# Reshaping a nanobody against a scallop TatD-like exonuclease

The surface this nanobody came to cover, on the TatD-like 3'-5' ssDNA/RNA exonuclease of Pecten maximus, is built mostly from loops and adjoining helices. Stretches far apart in sequence meet there, mixing nonpolar and charged side chains.

Target sequence: MRTQVQGDTRIVVSVGLHPHQVGEGQHLLPFLRCLDNSACGAFGEVGIDLTTNCTCRPRCRDPVACRRGQTEGQEVVLTTVLQRAVVKASLPLVLHCRDGGSGQAAASALKCIRQVPGATELVMHWHCFTGSVEQVQEWERYLPNLYLGVTALSLRTEASRRALREHDSGRLLLESDAPYLVPSGAGEGPNTPWLLGHVLRELAGLRGENPGQLAVVLNTNARRVYSLP

Starting nanobody: QVQLQESGGGLVQAGGSLRLSCAASGSGIRIRFAGWYRQAPGKEREFVATITGSGSTYYADSVKGRFTISRDNAKNTVYLQMNSLKPEDTAVYYCAVLVSYRGDPRYFDRYWGQGTQVTVSS

Predicted complex (target, then binder):
């Protein structure tokens, strides 16, 4: 979706189709048209989410087949977005990956990325990271420009706490608890410091680091990823 | 600081050829991802061609078979060979690059060139 605010030239327009909306085909064509707009400053949120039930009503007749169709649909959309991102001056891609701990969403997303020529070179923002050390290590074998988005949720999940304790601070991004406000989820705006301050302090505490020094690094990361002054 | 120098634009008759160049200069840099984009008067900027760090290429349908993107890593330069030019190719052509710094491909910056005019007369 695209938003324009009159008189403010620092707004980065981001275009995405959330994985939960992929099964509602009426969004695909407008979404593809938005991806082609030259004012777009980031792609996403897009990715794989295996944590939700299907939308069949009154009940699902074949949960296995329905899950497979959902996954395949999300993979098609992700692949399409990756192809567009490669041709659009390597804009950052905001990735959504959720699977309740199985690792299947992360594996599926990585497979899609590896299948699109040049896509492993894109700047990748793993939005609201709740993955494991093992998943990050596997992704980093192929993705040299990977950044992990840290929210309060990231810091409540044991696997991601373990990963974030020692992960390279030059590869972290700070986010609010409102994941659909990209790029504002990267800590933009003068009136969101209380949310980001809490996440920053907890992250710094987890890492045994000075919050002020960590903030300098995180601000540098965000400016680089999103081409901000 | 990285600087981009675009060259090779100009006026050419339909059916002719031009070669655009985009040279990146800066200490310890390497072009990882590069592309050419164009903007005709009254139109939005559009994708023309992209080359990745691994050498994969992508082209807009309107230029496939006529344009070739290439790179010279030793010179940190990207080229666009434009053959069989048509009046519809008239536009300002922009180079865009993603560069990394030697020793750590995880540190990168993005740059756009100033644009070079290509005019194809009928």
């Amino acid at each position: 979706m695209r938003t324009q605010v009159q008189g403010d030239t620092r707004i980065v327009v981001s275009v995405g189709l959330h994985p939960h909306q992929v099964g509602e085909g009426q969004h695909l064509l407008p979404f593809l048209r938005c991806l082609d707009n030259s004012a777009c400053g980031a792609f996403g949120e897009v990715g794989i989410d295996l944590t939700t039930n299907c939308t069949c009503r009154p009940r699902c007749r074949d949960p296995v087949a329905c899950r497979r169709g959902q996954t395949e649909g999300q993979e098609v959309v992700l692949t399409t977005v990756l192809q567009r991102a490669v041709v659009k001056a390597s804009l950052p891609l905001v990735l959504h990956c959720r699977d309740g701990g199985s690792g299947q969403a992360a594996a599926s997303a990585l497979k899609c990325i590896r299948q699109v020529p040049g896509a492993t070179e894109l700047v990748m923002h793993w939005h609201c990271f709740t993955g494991s050390v093992e998943q990050v290590q596997e992704w980093e074998r192929y993705l040299p420009n990977l950044y992990l988005g840290v929210t309060a949720l990231s810091l409540r999940t044991e696997a991601s706490r373990r990963a974030l304790r020692e992960h390279d601070s030059g590869r972290l991004l700070l986010e609010s608890d409102a994941p659909y406000l990209v790029p504002s989820g990267a800590g933009e705006g003068p009136n969101t410091p209380w949310l980001l301050g809490h996440v920053l302090r907890e992250l710094a505490g987890l890492r045994g680091e000075n919050p002020g020094q960590l903030a300098v690094v995180l601000n540098t990361n965000a400016r680089r990823v999103y081409s901000l002054p | 600081q990285v600087q981009l120098q675009e060259s090779g634009g100009g006026l050419v008759q339909a059916g002719g050829s031009l070669r655009l160049s985009c040279a990146a200069s800066g200490s310890g840099i390497r072009i990882r991802f590069a592309g050419w984009y164009r903007q005709a008067p009254g139109k939005e900027r559009e994708f023309v061609a992209t080359i990745t760090g691994s050498g994969s290429t992508y082209y807009a349908d309107s230029v496939k078979g006529r344009f070739t993107i290439s790179r010279d890593n030793a010179k940190n330069t990207v080229y666009l060979q434009m053959n069989s030019l048509k009046p519809e190719d008239t536009a300002v052509y922009y180079c865009a690059v993603l560069v990394s710094y030697r020793g750590d491909p995880r540190y990168f910056d993005r740059y756009w060139g100033q644009g070079t005019q290509v005019t194809v007369s009928s």

The structures were computed rather than measured, so every effect on binding is a prediction. Residues are numbered sequentially along each chain, without an antibody numbering scheme. At each step, a script made swaps in the parent sequence, meaning the best design up to that point. The starting nanobody could not be placed reliably on the target.

## Step 1: Y58W/L98H

Y58W/L98H ranked lower than the starting sequence. The swaps enlarged a CDR2 aromatic and put a polar ring in place of a CDR3 leucine. Neither design had a dependable binding mode, so contacts could not explain the difference.

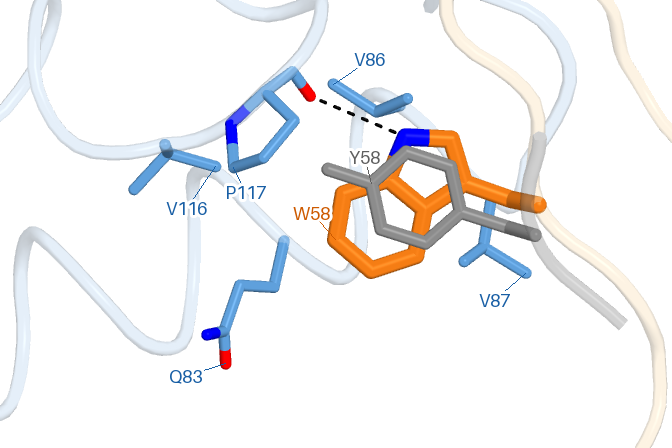
Y58W near target Q83, V87 and P117, with the old side chain in gray, the new one in orange and target residues in blue. In every panel, a dashed line is a polar contact in that particular model; a bond that most other predictions lack is treated as absent in the text.

## Step 2: G53L/D104H/R106H

Predicted binding was weaker with G53L/D104H/R106H. CDR2 lost a flexible glycine, and two charged CDR3 residues became largely neutral histidines. The placement stayed uncertain, leaving the cause open.

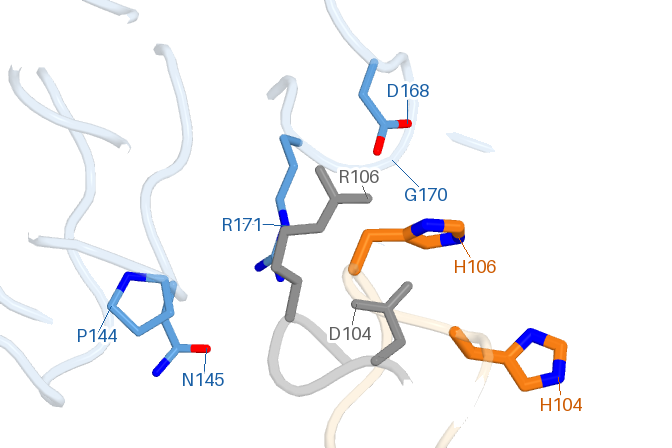
R106H and D104H with target P144, N145, D168 and R171.

## Step 3: R32K/G53H/A96G

R32K/G53H/A96G gave a poorer predicted binder. It kept a positive charge in CDR1, added bulk to CDR2 and removed a methyl group at the base of CDR3. Again there was no trustworthy interface to interpret, and the start remained the parent sequence.

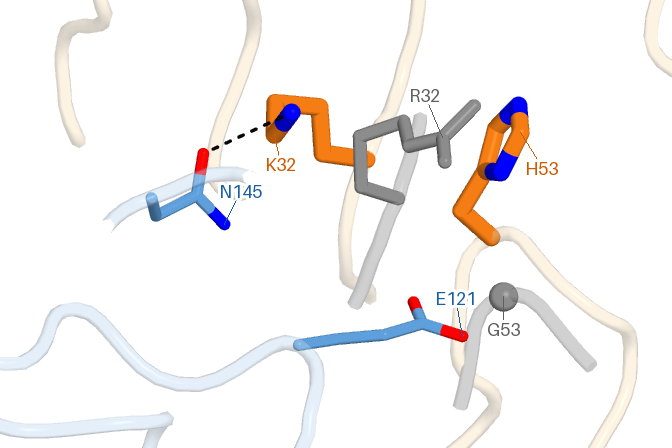
R32K and G53H with target E121 and N145.

## Step 4: T50I/T52V/F108R

T50I/T52V/F108R ranked far higher and became the parent sequence. The nanobody now adopted a well-defined position. In CDR2, where two threonines had become nonpolar, I50 lay against target V87 and A89, and V52 against target G118. In CDR3, R108 formed a salt bridge with target E121, which phenylalanine could not have done, and rested on target N145.

Both changes made chemical sense, with hydrocarbon facing a nonpolar patch and a cation facing a carboxylate. Because the swaps arrived together, none could be credited alone.

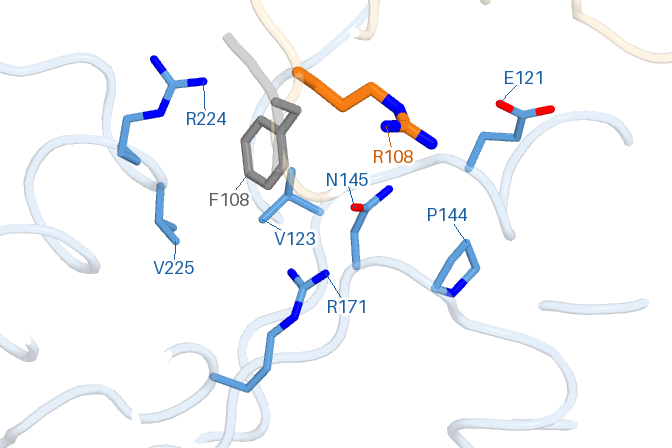
F108R with target E121, P144 and N145 among its surroundings.

## Step 5: F33S/Y58H

F33S/Y58H was predicted to impair binding severely. In the parent sequence, F33 contacted target V86, A89, G118 and E121, while Y58 covered target V86 and V87 and hydrogen-bonded to the P117 backbone. With smaller, more polar replacements, the defined placement vanished, plausibly because too much nonpolar contact had gone.

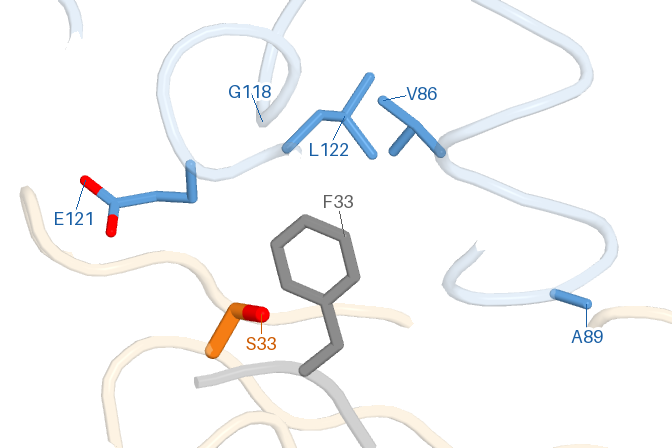
F33S beside target V86, A89, G118 and E121.

## Step 6: F33I

F33I on its own was predicted to improve binding, and it was carried forward. Isoleucine kept the contacts with target G118 and E121 but gave up V86 and A89, and binder R110 also lost touch with A89. In exchange, binder R32 and L98 settled against target E121, and binder Y107 against target R171. A more compact hydrophobe here may have let the surrounding loops seat better.

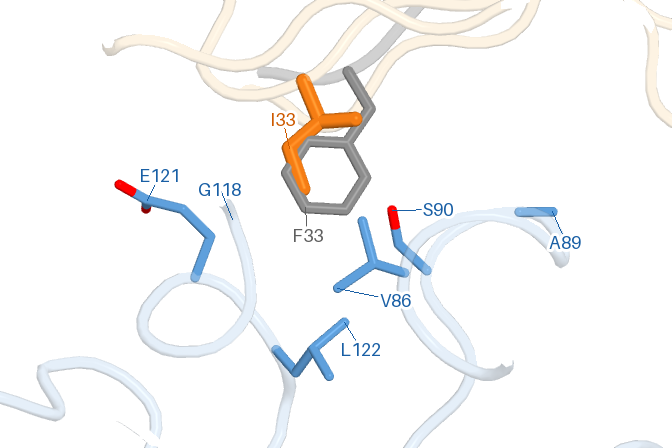
F33I among target V86, A89, G118 and E121.

## Step 7: R102E

R102E left predicted binding essentially unchanged and was not kept. Neither side chain made a persistent contact with the target, which probably explains why this CDR3 position tolerated a charge reversal.

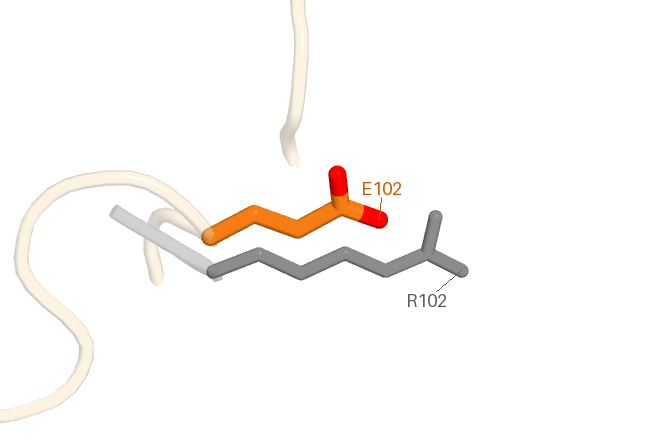
R102E, with no target residue near enough to be drawn.

## Step 8: I33L/R106V/Y107F

I33L/R106V/Y107F ranked far lower than the parent sequence. Binder R106 had formed salt bridges with target E140 and D168 and a hydrogen bond from its backbone to target R171. Valine merely leaned on P144 and R171. Binder L33 lost target G118, F107 kept target R224 but lost R171, and binder Y37 and R108 also shed contacts. The missing salt bridges were a likely cost, though the other swaps could have contributed.

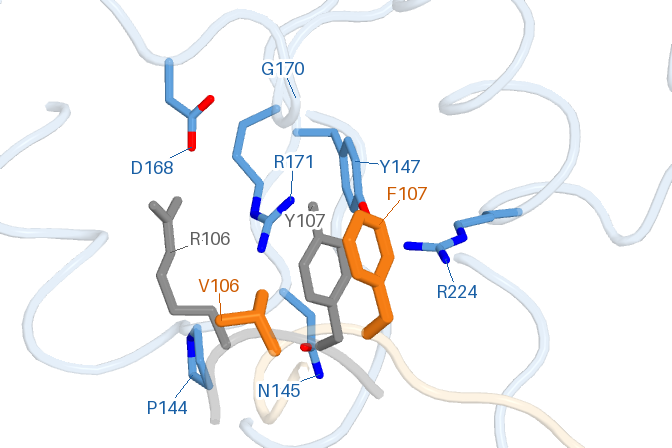
R106V and Y107F with target P144, D168, R171 and R224.

## Step 9: R32K/Y58E/R108Y

Predicted binding was much weaker after R32K/Y58E/R108Y. Both binder arginines had been paired with target E121, and Y58 had lain on target V87 while bonding to the P117 backbone. The variant had no reliable placement. Removing a cation from E121 and bringing a carboxylate toward a valine could each have been damaging.

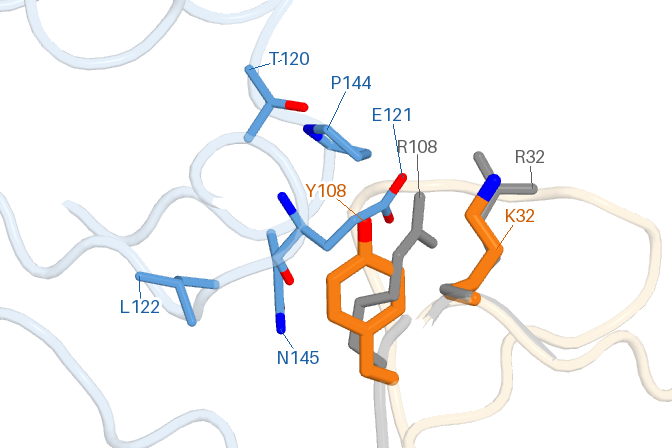
R108Y and R32K, laid onto the earlier design's pose, near target E121, P144 and N145.

## Step 10: I33R

I33R alone made a much poorer predicted binder. Isoleucine had fitted against target G118 and E121, whereas with arginine the complex became ill-defined. A nearby glutamate was evidently not enough to make a cation welcome. Binder R32 and R108 already engaged E121, and position 33 seemed to need a compact nonpolar group.

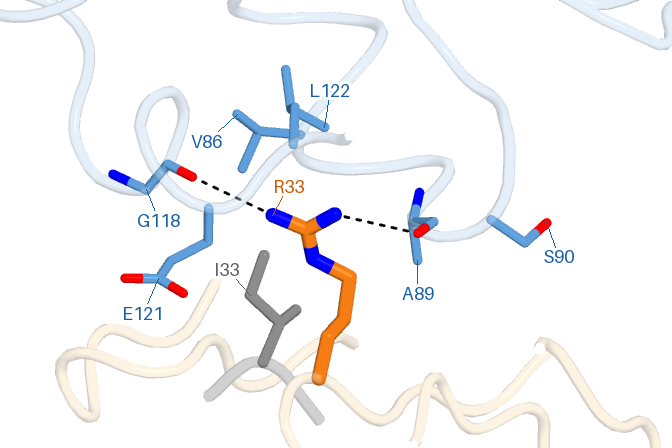
I33R beside target A89, G118 and E121.

## Step 11: L98F/R108K

L98F/R108K was predicted to impair binding greatly. Binder L98 had contacted target S90 and E121, and R108 had combined its E121 salt bridge with packing along target P144 and N145. Although both swaps looked conservative, no clear binding mode survived. Lysine may have been a poor substitute for the flat guanidinium group, or phenylalanine too bulky.

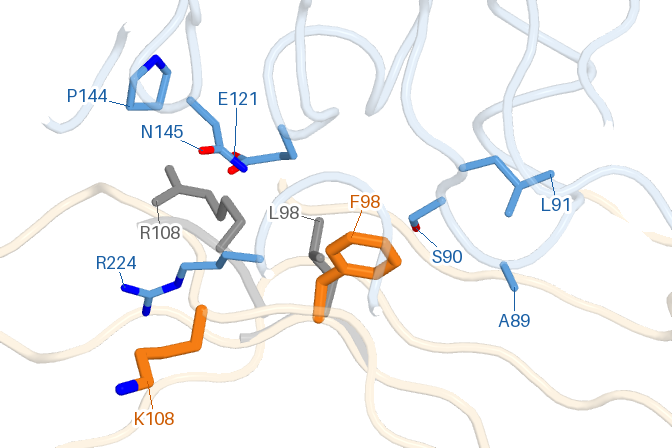
R108K and L98F, laid onto the earlier design's pose, with target S90, E121, P144 and N145.

## Step 12: I33F/V52T/Y107P

With I33F/V52T/Y107P, the design ranked far lower and could no longer be positioned with confidence. I33F undid the favorable swap of step 6, and V52T returned a hydroxyl to a position facing target P117 and G118. Y107P removed a ring that had rested on target R171 and R224, and may also have distorted CDR3.

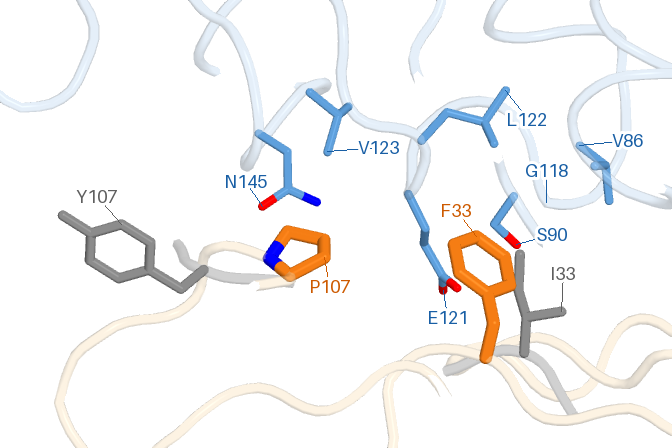
I33F and Y107P with target V86, G118, E121 and N145.

## Step 13: I50T/D104E

Predicted binding was stronger with I50T/D104E, which became the parent sequence. Binder D104 had made no lasting contact, but glutamate, one methylene longer, formed a salt bridge with target R224. Binder R106 lost its bridge to target D168 while gaining packing against target P144 and a hydrogen bond to its backbone.

The restored T50 only grazed target V86 and V87, where isoleucine had made fuller contact, so I50 was dispensable in this setting. The new salt bridge was an attractive explanation for the gain, but D104E was never tested alone.

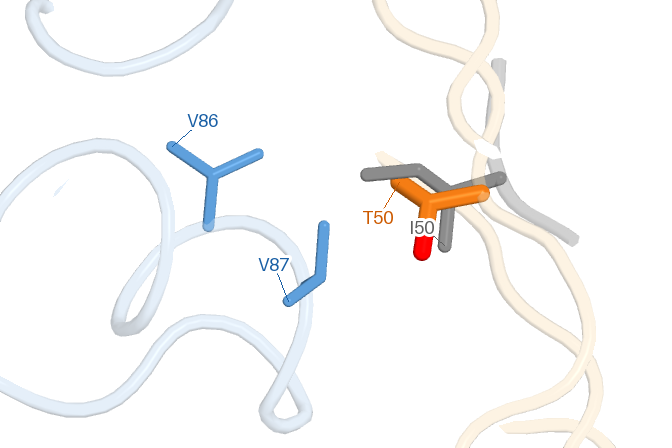
I50T next to target V86 and V87.

## Step 14: Y58V/L98G/D109L

Y58V/L98G/D109L produced a far poorer predicted binder, with no dependable placement. All three binder positions had been engaged: Y58 with target Q83, V87 and the P117 backbone, L98 with target S90 and E121, and D109 in a salt bridge with target R224. Lost packing, lost charge pairing or both could have been responsible.

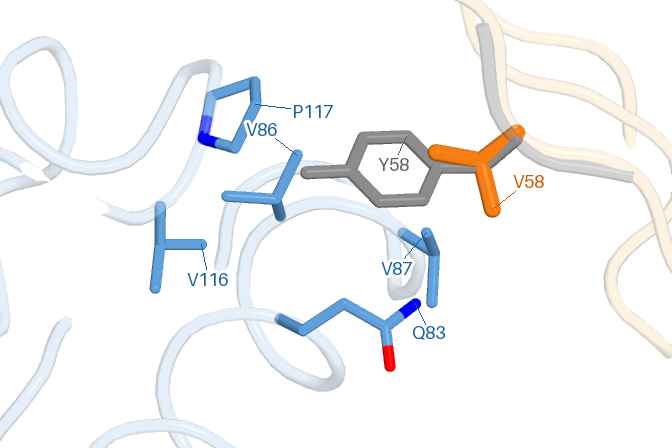
Y58V, laid onto the earlier design's pose, near target Q83, V87 and P117.

## Step 15: S54D

S54D ranked about level with the parent sequence and was not adopted. Serine had no consistent partner, and aspartate only brushed target P117, suggesting that this CDR2 position lay at the rim of the interface.

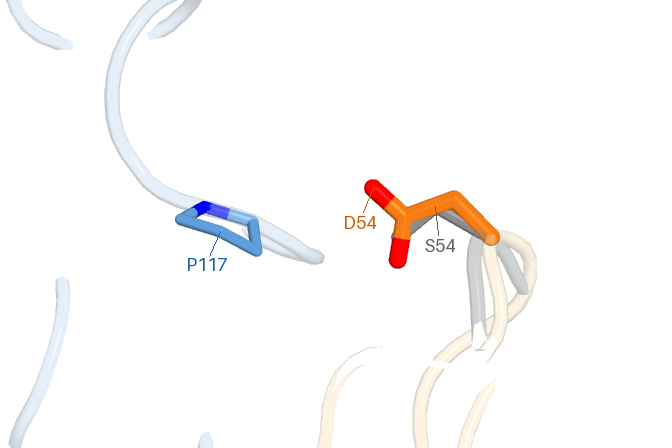
S54D near target P117.

## Step 16: T50L/Y58M/Y101D

Predicted binding fell sharply with T50L/Y58M/Y101D. Binder L50 made fuller contact with target V86 and V87, but M58, while still touching V87, lost target Q83 and the hydrogen bond to P117. Binder D101 lost tyrosine's faint contact with target R224.

Elsewhere, binder S56 left P117, and R106 regained target D168 while losing its E140 salt bridge and P144 hydrogen bond. The extra nonpolar contact apparently did not offset these losses.

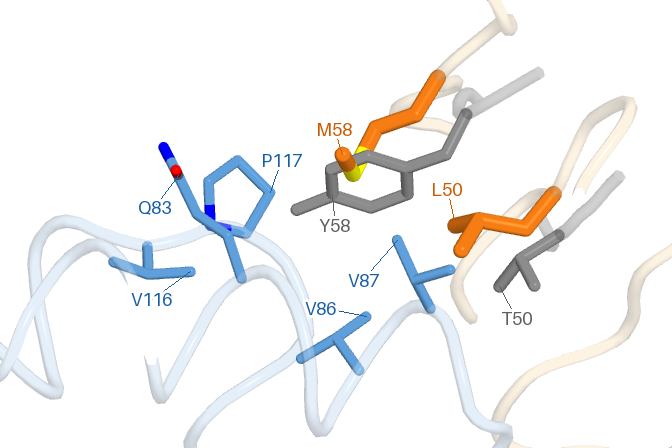
Y58M and T50L with target Q83, V86, V87 and P117.

## Step 17: A96R/R106H

A96R/R106H ranked lower and was discarded. Where alanine had just skimmed target A89, binder R96 pressed against it and hydrogen-bonded to target S90. Binder H106 made hydrogen bonds with target P144, Y147 and R171 and eased the like-charge pairing with R171, but lacked the E140 salt bridge. Contacts also shifted around binder I33, Y37 and T50. The lost bridge may have outweighed the new bonds, or the bulky R96 may have disturbed the fit.

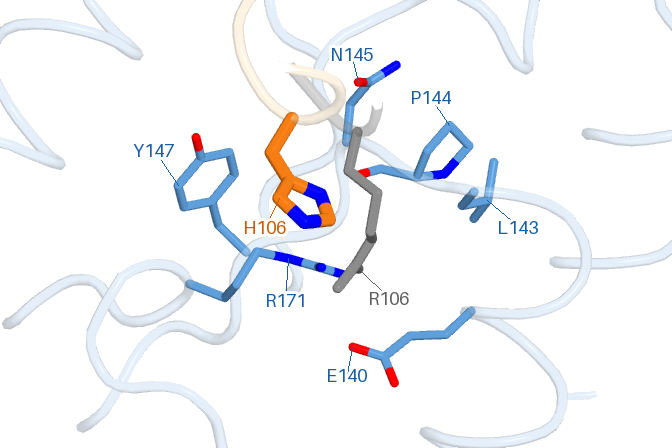
R106H among target E140, P144, Y147 and R171.

## What this target wants from a binder

The best design overall came from step 13. It carried F33I/T52V/D104E/F108R relative to the start, ranked far higher, and had a confidently modelled interface.

Final nanobody: QVQLQESGGGLVQAGGSLRLSCAASGSGIRIRIAGWYRQAPGKEREFVATIVGSGSTYYADSVKGRFTISRDNAKNTVYLQMNSLKPEDTAVYYCAVLVSYRGEPRYRDRYWGQGTQVTVSS

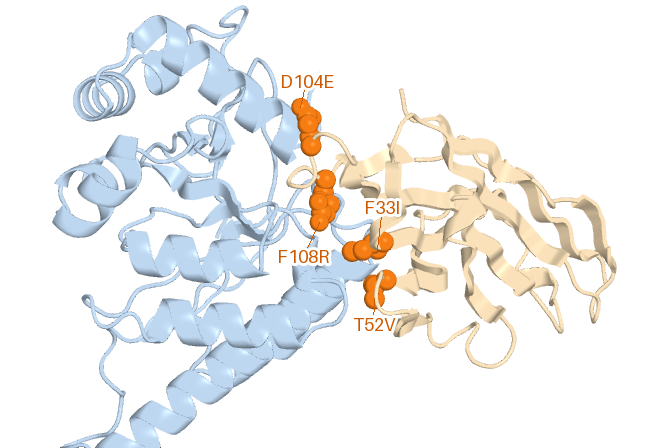
The whole final complex, with the target in pale blue, the binder in pale orange and side chains that differ from the start as orange spheres.

Over the target patch formed by V87, A89, P117 and G118, the predictions favored well-fitted nonpolar and aromatic side chains: isoleucine at binder position 33, valine at 52 and a hydrogen-bonding tyrosine at 58, supported by framework Y37, F47 and W112.

Across the charged surface, they favored complementary partners. Binder R32 and R108 paired with target E121, with L98 alongside. Binder R106 paired with target E140, binder E104 and D109 paired with target R224, and binder Y107 lay against target R171 and R224. Only F33I was isolated as a gain, so the other preferences rest on contacts and combined swaps.

The predictions argued against arginine at binder position 33, and against combinations that replaced Y58, L98, R106, Y107 or R108, even with similar residues. Acidic swaps at the peripheral positions 54 and 102 made little difference.